# Tuning a minibinder against FlgB

The target is the flagellar basal body rod protein FlgB, from unclassified Gammaproteobacteria.

Target sequence: MDSIIGNVTSTLISKALDVVSLEHKAIANNIANVDTQNYRAVHVDFDTVFSSISDVVYSTDSEALSQAINSLDENNMPTVEELSAKVVLDSEMVKMTENTMRYQALIGFKKGLGALTGIAINGGRG

Starting binder sequence: MSSISSSSISSLSIEEKQRLFLQIVIRKLKAIANNDDDEDVLERFIKRIKKVYDSIKEEKRLL

This is the structural model for those sequences.
């Protein structure tokens, strides 16, 4: 129905699901390298996906909102970043559990929003 | 920032309704990212999102 809010919402949820997938791979890699001498833990920064759009959505500048929405469509996925700290196995296990909970919550939100609005949201195939 | 609770949804412009919808979506996604997602909060967000979406849809159908 409304292509602007439908497209932005679908993009935001799809990117959030992609971040969760990347974080899962990062945690798995950290765990696999717990005994590796010079390995540094990696992570994916979830908040950077939404920070620019969040600032714009709370502003009154309609041109800035359109430009921020367009930049989301141009593949703004955050990259995996190295931390300066070594892998701590207990911490990675907690992160894995938390990341699984994020995935389940995202799927629930996607399904609930789709049922209410009819917005088709990608990322449910994986 | 702006106080959403001080205004009825029907008095907002189309642009303001669209911003409100996206603010609700982003707030929910941030709550999920922080593992701060409560079932009662989810139900309220879904009801607010539906109300805003229906208002946008109705206004655009009349134009």
């Amino acid at each position: 129905m409304d292509s602007i809010i439908g497209n932005v919402t679908s993009t935001l949820i799809s990117k959030a699901l992609d971040v969760v997938s990347l974080e899962h791979k990062a945690i798995a890699n950290n765990i696999a390298n717990v005994d590796t001498q010079n390995y540094r833990a990696v992570h994916v920064d979830f908040d950077t996906v939404f920070s620019s759009i969040s600032d714009v959505v709370y502003s009154t500048d309609s041109e800035a909102l359109s430009q921020a929405i367009n930049s989301l469509d141009e593949n703004n996925m955050p990259t995996v970043e190295e931390l300066s700290a070594k892998v701590v196995l207990d911490s990675e296990m907690v992160k894995m559990t938390e990341n699984t909970m994020r995935y389940q919550a995202l799927i629930g939100f996607k399904k609930g929003l789709g049922a209410l609005t009819g917005i088709a949201i990608n990322g449910g195939r994986g | 920032m702006s106080s959403i609770s001080s205004s009825s949804i029907s008095s907002l412009s189309i642009e303001e309704k669209q911003r409100l919808f996206l603010q609700i979506v982003i707030r929910k996604l941030k709550a999920i990212a922080n593992n701060d997602d409560d079932e009662d909060v989810l139900e309220r967000f879904i009801k607010r999102i539906k109300k805003v979406y229906d208002s946008i849809k109705e206004e655009k159908r009349l134009l």

Every structure and every effect on binding described here is a computational prediction rather than a measurement.

## Mutant 1

Binding-wise, the binder carrying R19->A and I46->F is predicted to be essentially unchanged. Alanine gives up arginine's hydrogen bonds to the target backbone at V56 and S59 but still touches T60. Phenylalanine keeps target F109 and L116 and adds G112 and L113. A loss and a gain may cancel, or both may matter little. The starting design remains the baseline.

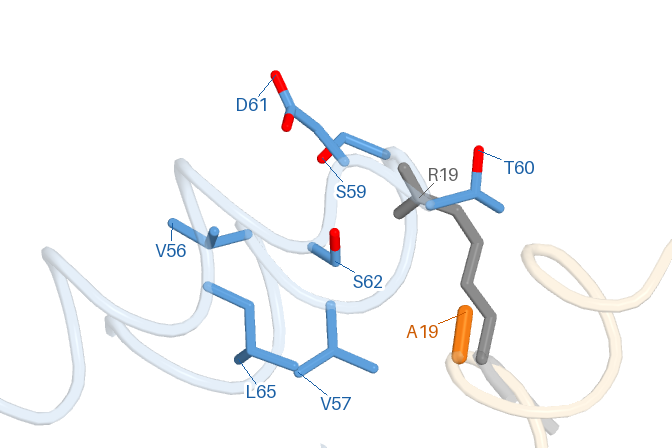
R19->A near target V56, S59, T60 and L65, with the old side chain gray, the new one orange and target residues blue. Throughout, dashed lines are the polar contacts of just the one model drawn; the description keeps to bonds found in a majority of the models.

## Mutant 2

If I had to sum up the prediction for Q23->M with L29->F in a word, it'd be worse. Methionine cannot make glutamine's hydrogen bond to the backbone of target V57. The ring at binder position 29 keeps target L12, F50 and F109 and adds I13, A16 and L106, but binder V25 loses target T9. The extra bulk may crowd this patch.

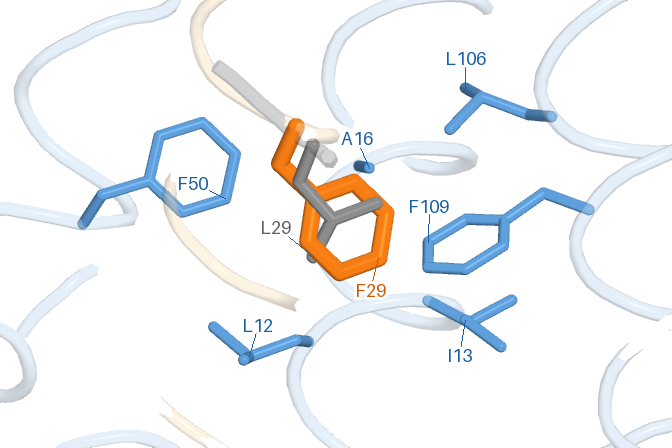
L29->F among target L12, I13, A16, F50, L106 and F109.

## Mutant 3

For this binder, combining V25->A, L29->I and K57->G is predicted to hinder binding severely. No reliable bound arrangement emerges. In the baseline, binder V25 and L29 both rest against target F109, while K57 has no steady partner. Reshaping that hydrophobic pair could spoil the fit, and glycine could loosen the binder's third helix.

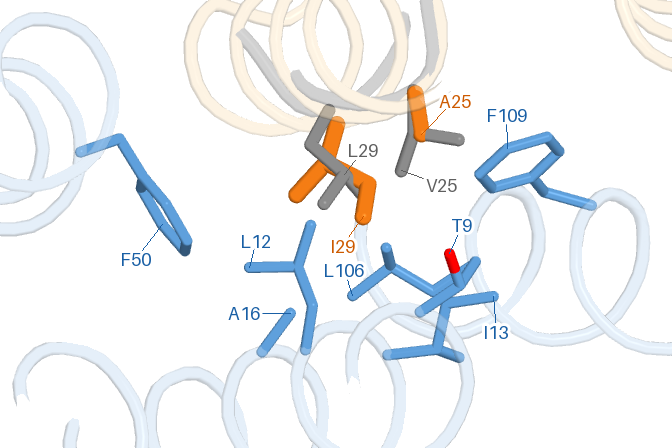
L29->I and V25->A with target T9, L12, F50 and F109.

## Mutant 4

Binding-wise, the K28->Y, D37->L and I46->F mutant is predicted to be improved, and it becomes the baseline. Tyrosine replaces lysine against target F109, while phenylalanine again extends to target G112 and L113. In the binder's loop, an aspartate that only grazes target A105 gives way to a leucine against M101. All three plausibly suit this nonpolar surface, though their shares cannot be separated.

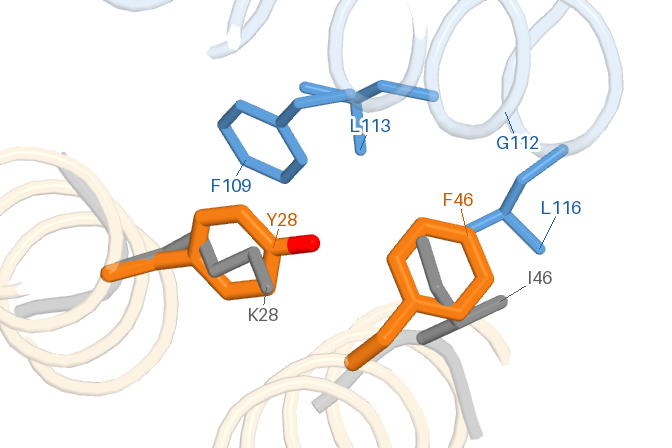
I46->F and K28->Y beside target F109, G112, L113 and L116.

## Mutant 5

Taken together, R19->N, L22->I and I32->F are predicted to be far worse. The shorter asparagine loses arginine's hydrogen bonds to the target backbone at V57, S59, T60 and D61. Binder position 22 trades target V57 for L65, and the ring at 32 keeps target A105 and L106 but loses R102. Binder L37 also leaves target M101.

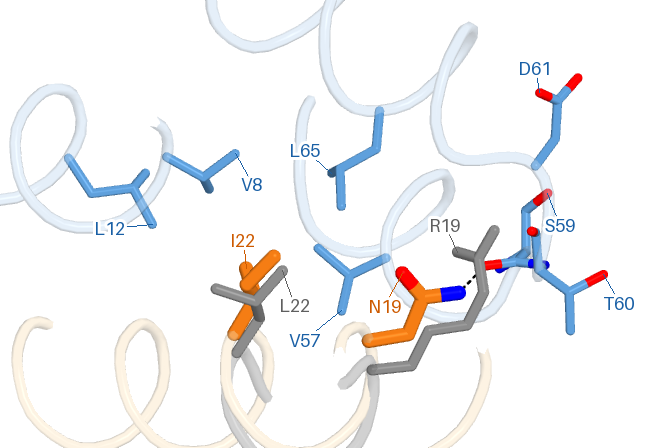
R19->N and L22->I near target V8, V57, T60 and L65.

## Mutant 6

For this binder, the set F21->Y, L37->R and Y53->N is predicted to be roughly binding-neutral, so the baseline stays. Binder positions 21 and 37 still meet target I5 and M101, respectively. Asparagine loses tyrosine's packing and hydrogen bond with target T117 and only brushes L116, which suggests those contacts are dispensable in this combination.

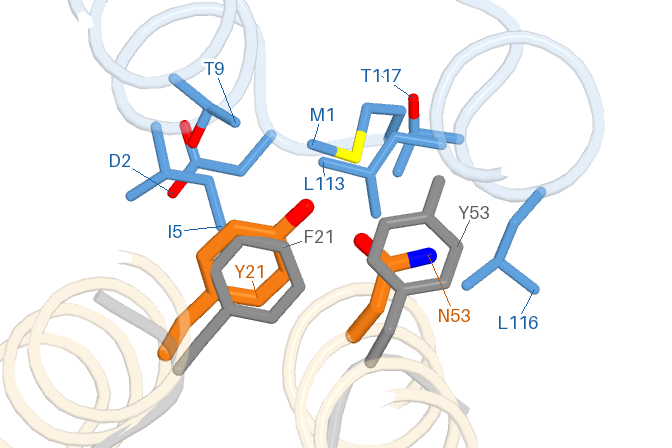
F21->Y and Y53->N with target I5, L116 and T117.

## Mutant 7

Binding-wise, the F46->Y, K50->R and Y53->I mutant is predicted to be impaired. Binder Y46 gains a hydrogen bond to the backbone of target G108 but loses L113. Binder positions 50 and 53 keep target L116, while the T117 contacts disappear. Since losing T117 is tolerated in mutant 6, the hydroxyl on a nonpolar patch is a reasonable suspect.

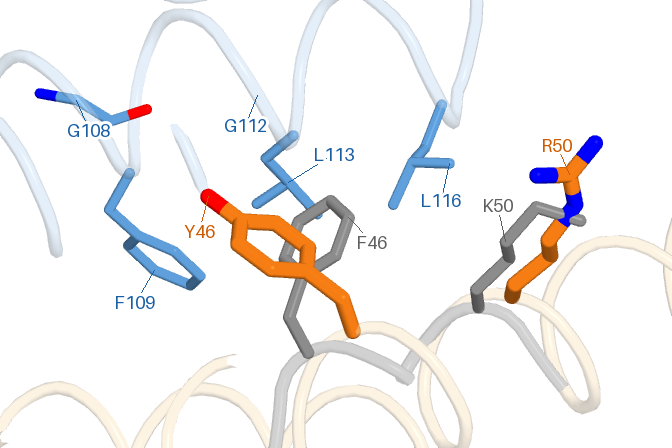
F46->Y and K50->R beside target G108, F109, L113 and L116.

## Mutant 8

My one-word summary of the prediction for Q18->E, A33->G and L63->Q is better, and all three enter the baseline. The contacts offer no clear reason. Glutamate keeps target I5 but drops a hydrogen bond to M1. Glycine loses target F46 while keeping its backbone hydrogen bond to R102, and binder position 63 has no steady partner either way. Elsewhere, binder E15 gains a hydrogen bond to target S62.

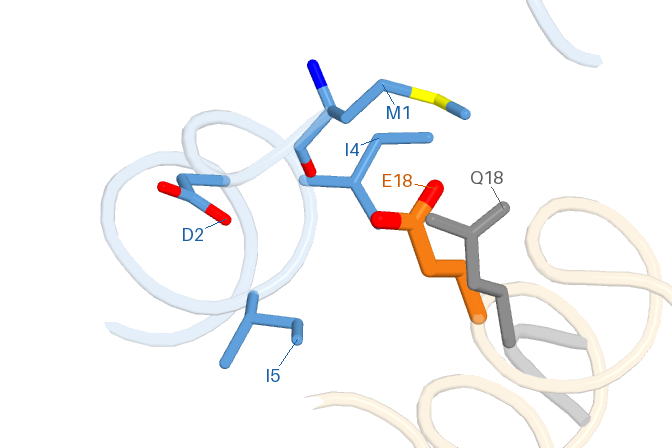
Q18->E near target M1, D2, I4 and I5.

## Mutant 9

For this binder, N34->R with F45->I is predicted to help binding, and both are carried forward. Neither original residue has a lasting target contact. The long, positively charged arginine now forms a salt bridge with target D47, an appealing explanation for the gain. Binder I45 still has no steady partner but could contribute indirectly.

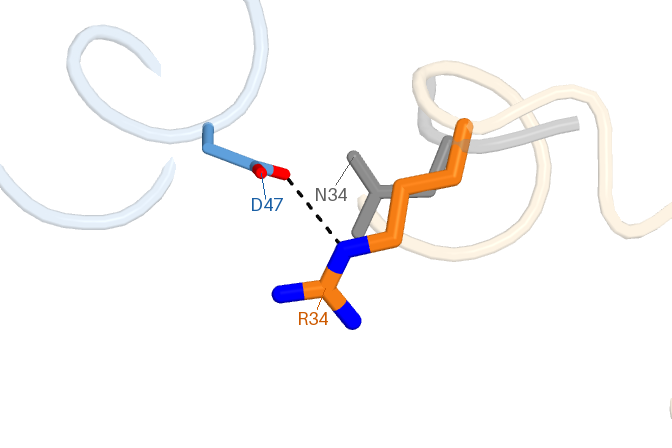
N34->R beside target D47.

## Mutant 10

Binding-wise, the L29->V and N35->G mutant is computed to be impaired. The shorter valine keeps target L12 and F109 but exchanges F50 for F46. Glycine has no side chain to lay against target E98 and R102, and binder R34 loses its salt bridge to target D47. Both substitutions may loosen the grip of the binder's second helix.

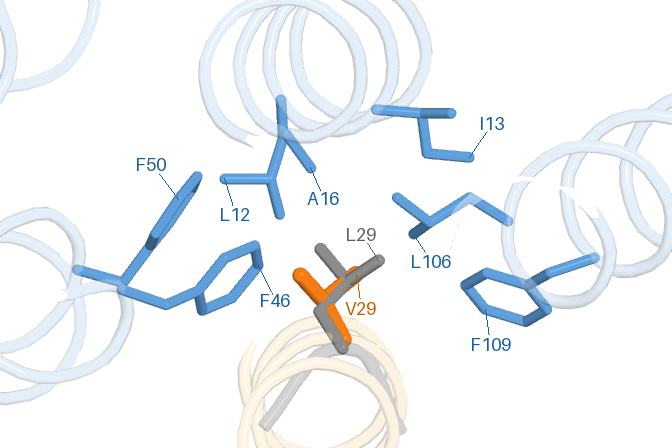
L29->V among target L12, F46, F50 and F109.

## Mutant 11

If I had to sum up E18->N, V25->I and Y28->H, the prediction would be far worse. The binder finds no convincing placement, so only the old contacts offer clues. Binder E18 lies against target M1 and I5, while V25 and Y28 share target F109. Altering two neighbors of that ring at once may be costly.

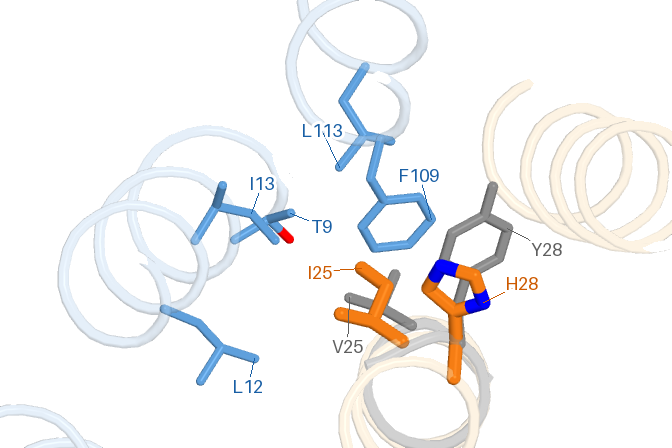
V25->I and Y28->H with target T9, L12, F109 and L113.

## Mutant 12

For this binder, I49->F with I56->Y is expected to hinder binding greatly. Binder position 49 leaves target F109 for L113 and L116. Position 56 leaves target M1 for D2 and I5, with a hydrogen bond to D2. Despite the new contacts, two large rings may keep the binder's third helix from seating well.

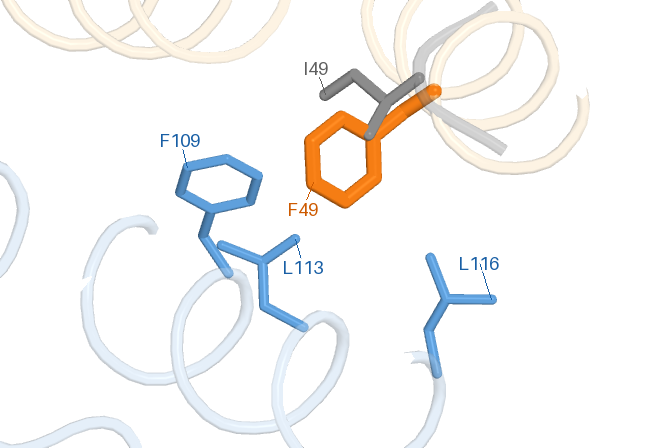
I49->F near target F109, L113 and L116.

## Mutant 13

Binding-wise, the I32->F and I56->L mutant is predicted to be badly impaired. Phenylalanine retains target R102, A105 and L106 and adds F46, while the backbone hydrogen bond to R102 moves from binder G33 to F32. Leucine only skims target M1 and I5. As in mutant 5, binder L37 loses target M101, suggesting that a ring at 32 displaces the nearby loop.

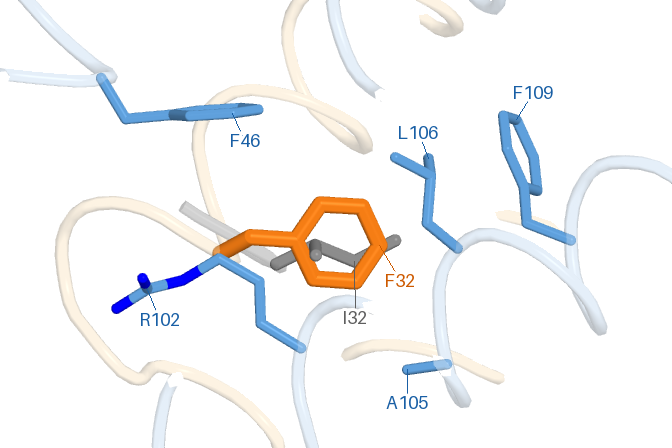
I32->F among target F46, R102, A105 and L106.

## Mutant 14

In brief, R19->K, Y28->H and K50->I together are modelled as much worse. The binder shifts on the target. Lysine preserves arginine's charge but none of its hydrogen bonds to target V57, T60 and S62, and binder I26 also loses V57. Binder H28 and I50 still touch target F109 and L116, respectively, though that does not make them harmless.

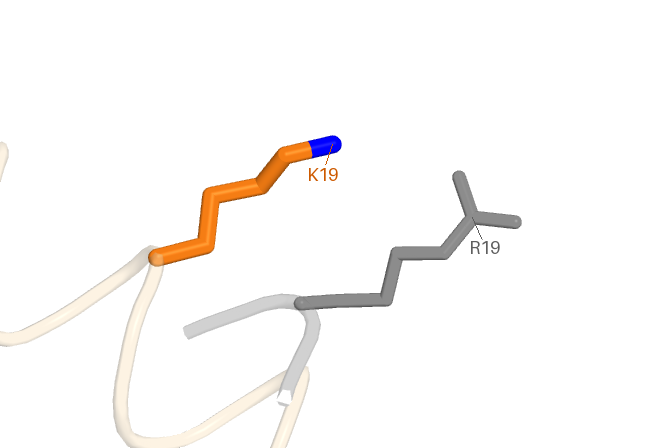
R19->K, with the old binder laid onto the new pose and no target residue close enough to draw.

## Mutant 15

For this binder, combining E18->L, R19->W and I26->H is predicted to hinder binding sharply. There is no dependable complex to inspect. Baseline I26 sits among target L12, I53, S54 and V57, a mostly nonpolar site that may suit histidine poorly. Tryptophan is also unlikely to reproduce arginine's hydrogen bonds, and leucine's effect beside target M1 and I5 is unclear.

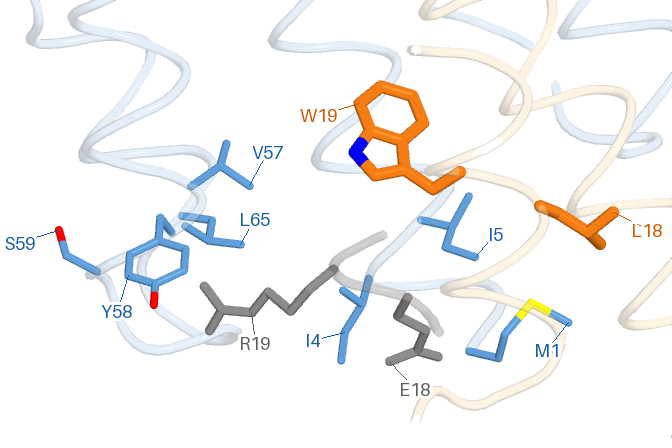
R19->W and E18->L laid onto the earlier design's pose, near target M1, I5, V57 and L65.

## Mutant 16

Binding-wise, the I32->T, N35->K and K60->N mutant is predicted to be severely impaired. The binder repositions, and the smaller, more polar threonine keeps target R102 but loses hydrophobic A105 and L106. Binder position 35 lets go of target E98 and R102, and position 60 of target M1. The salt bridge to target D47 and the M101 contact vanish too.

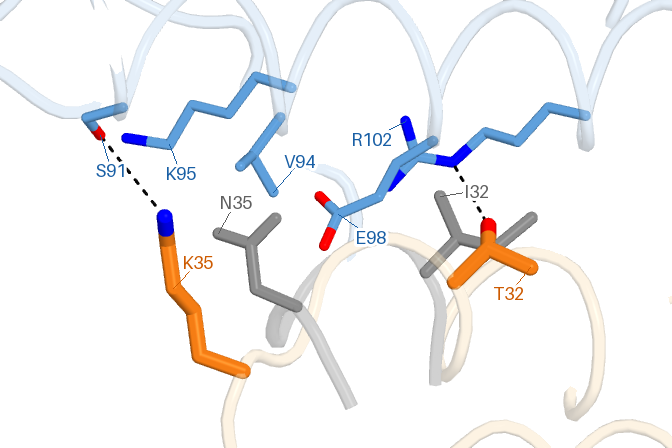
I32->T and N35->K near target K95, E98 and R102, with the old binder laid onto the new pose.

## Mutant 17

In a word, the prediction for I26->A with K30->Y is neutral, and neither is kept. Alanine retains target V57 but loses L12, I53 and S54. Tyrosine keeps lysine's contact with target F50 and adds S51. The ring may compensate for the lost packing, or binder position 26 may need less bulk than its contacts imply.

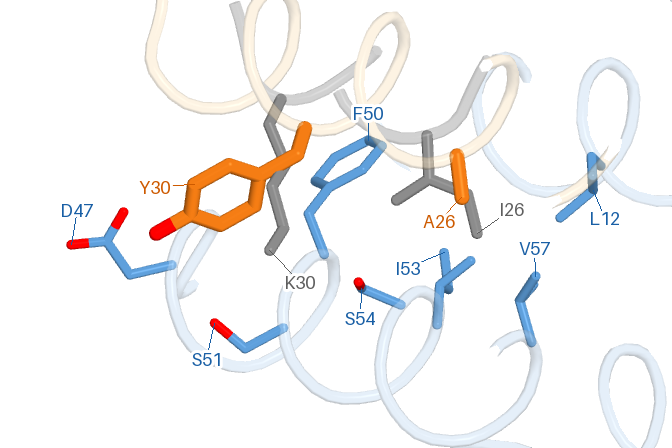
I26->A and K30->Y with target L12, F50, S51 and V57.

## Mutant 18

For this binder, the set R19->I, I32->Q and G33->Y is computed to hinder binding heavily. Isoleucine touches target V57 and T60 without arginine's hydrogen bonds. Polar glutamine loses the packing against target R102, A105 and L106, making only a backbone hydrogen bond to R102. Tyrosine reaches target F46 and R102, but binder L37 again loses target M101.

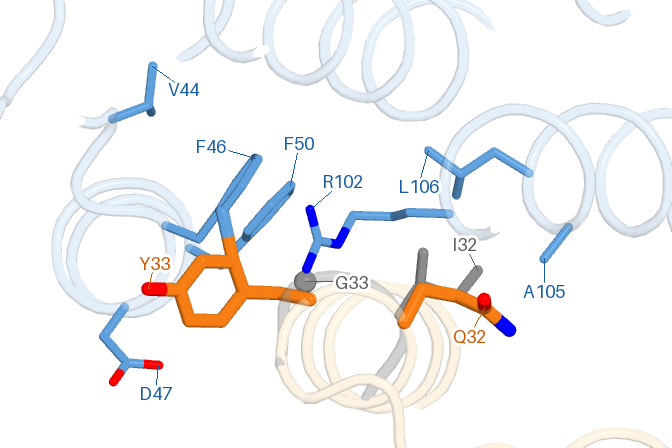
G33->Y and I32->Q among target F46, R102, A105 and L106.

## Mutant 19

Binding-wise, the L22->H, Y28->E and L29->F mutant is predicted to be drastically impaired. No credible docked structure results. Judging from the baseline, histidine would bring polarity to target V8 and V57, and glutamate a charge to F109. Both seem poor matches, and the ring at binder position 29 may crowd its site, as suspected in mutant 2.

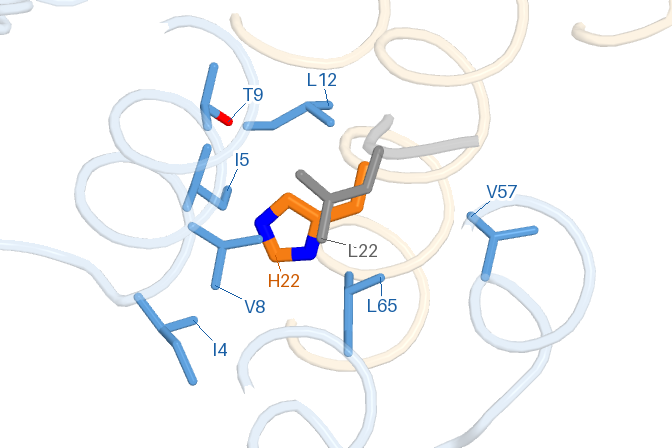
L22->H near target I5, V8, V57 and L65.

## What FlgB wants from a binder

The best design is mutant 9, predicted to bind far better than the start and with a confidently modelled interface. It carries Q18->E, K28->Y, A33->G, N34->R, D37->L, F45->I, I46->F and L63->Q.

Final sequence: MSSISSSSISSLSIEEKERLFLQIVIRYLKAIGRNDLDEDVLERIFKRIKKVYDSIKEEKRLQ

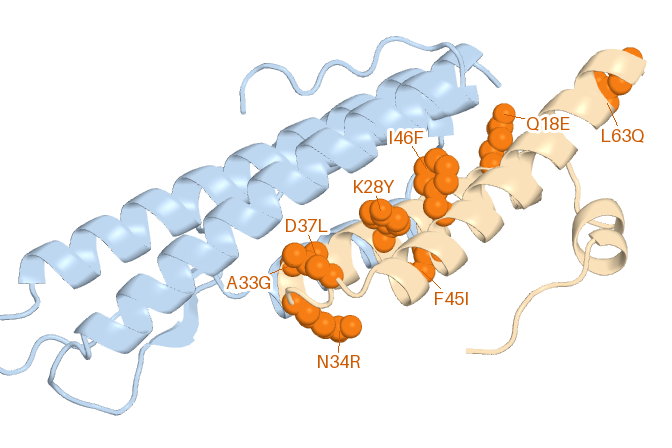
The final complex, with the target pale blue, the binder pale orange and side chains that differ from the start as orange spheres.

No substitution is tested alone, so each preference is an inference. The predictions favor a hydrophobic cluster around target F109, built from binder V25, Y28, L29, F46 and I49, with rings at 28 and 46 and aliphatic side chains at the rest. They also favor binder I32 against target R102, A105 and L106. Every mutant that replaces V25, L29, I32 or I49 fares worse.

Around this core, the predictions favor binder L22 against target V8 and V57, R34 paired with target D47, N35 beside target E98 and R102, and a side chain at 37 that reaches target M101. Arginine is the safest choice at binder position 19, although alanine is tolerated in one combination. Positions 26 and 53 can also accept smaller residues in some settings.

The changes to avoid, by these predictions, are rings at binder positions 29, 32 and 49, polar replacements at 22 and 32, and histidine or glutamate in place of Y28.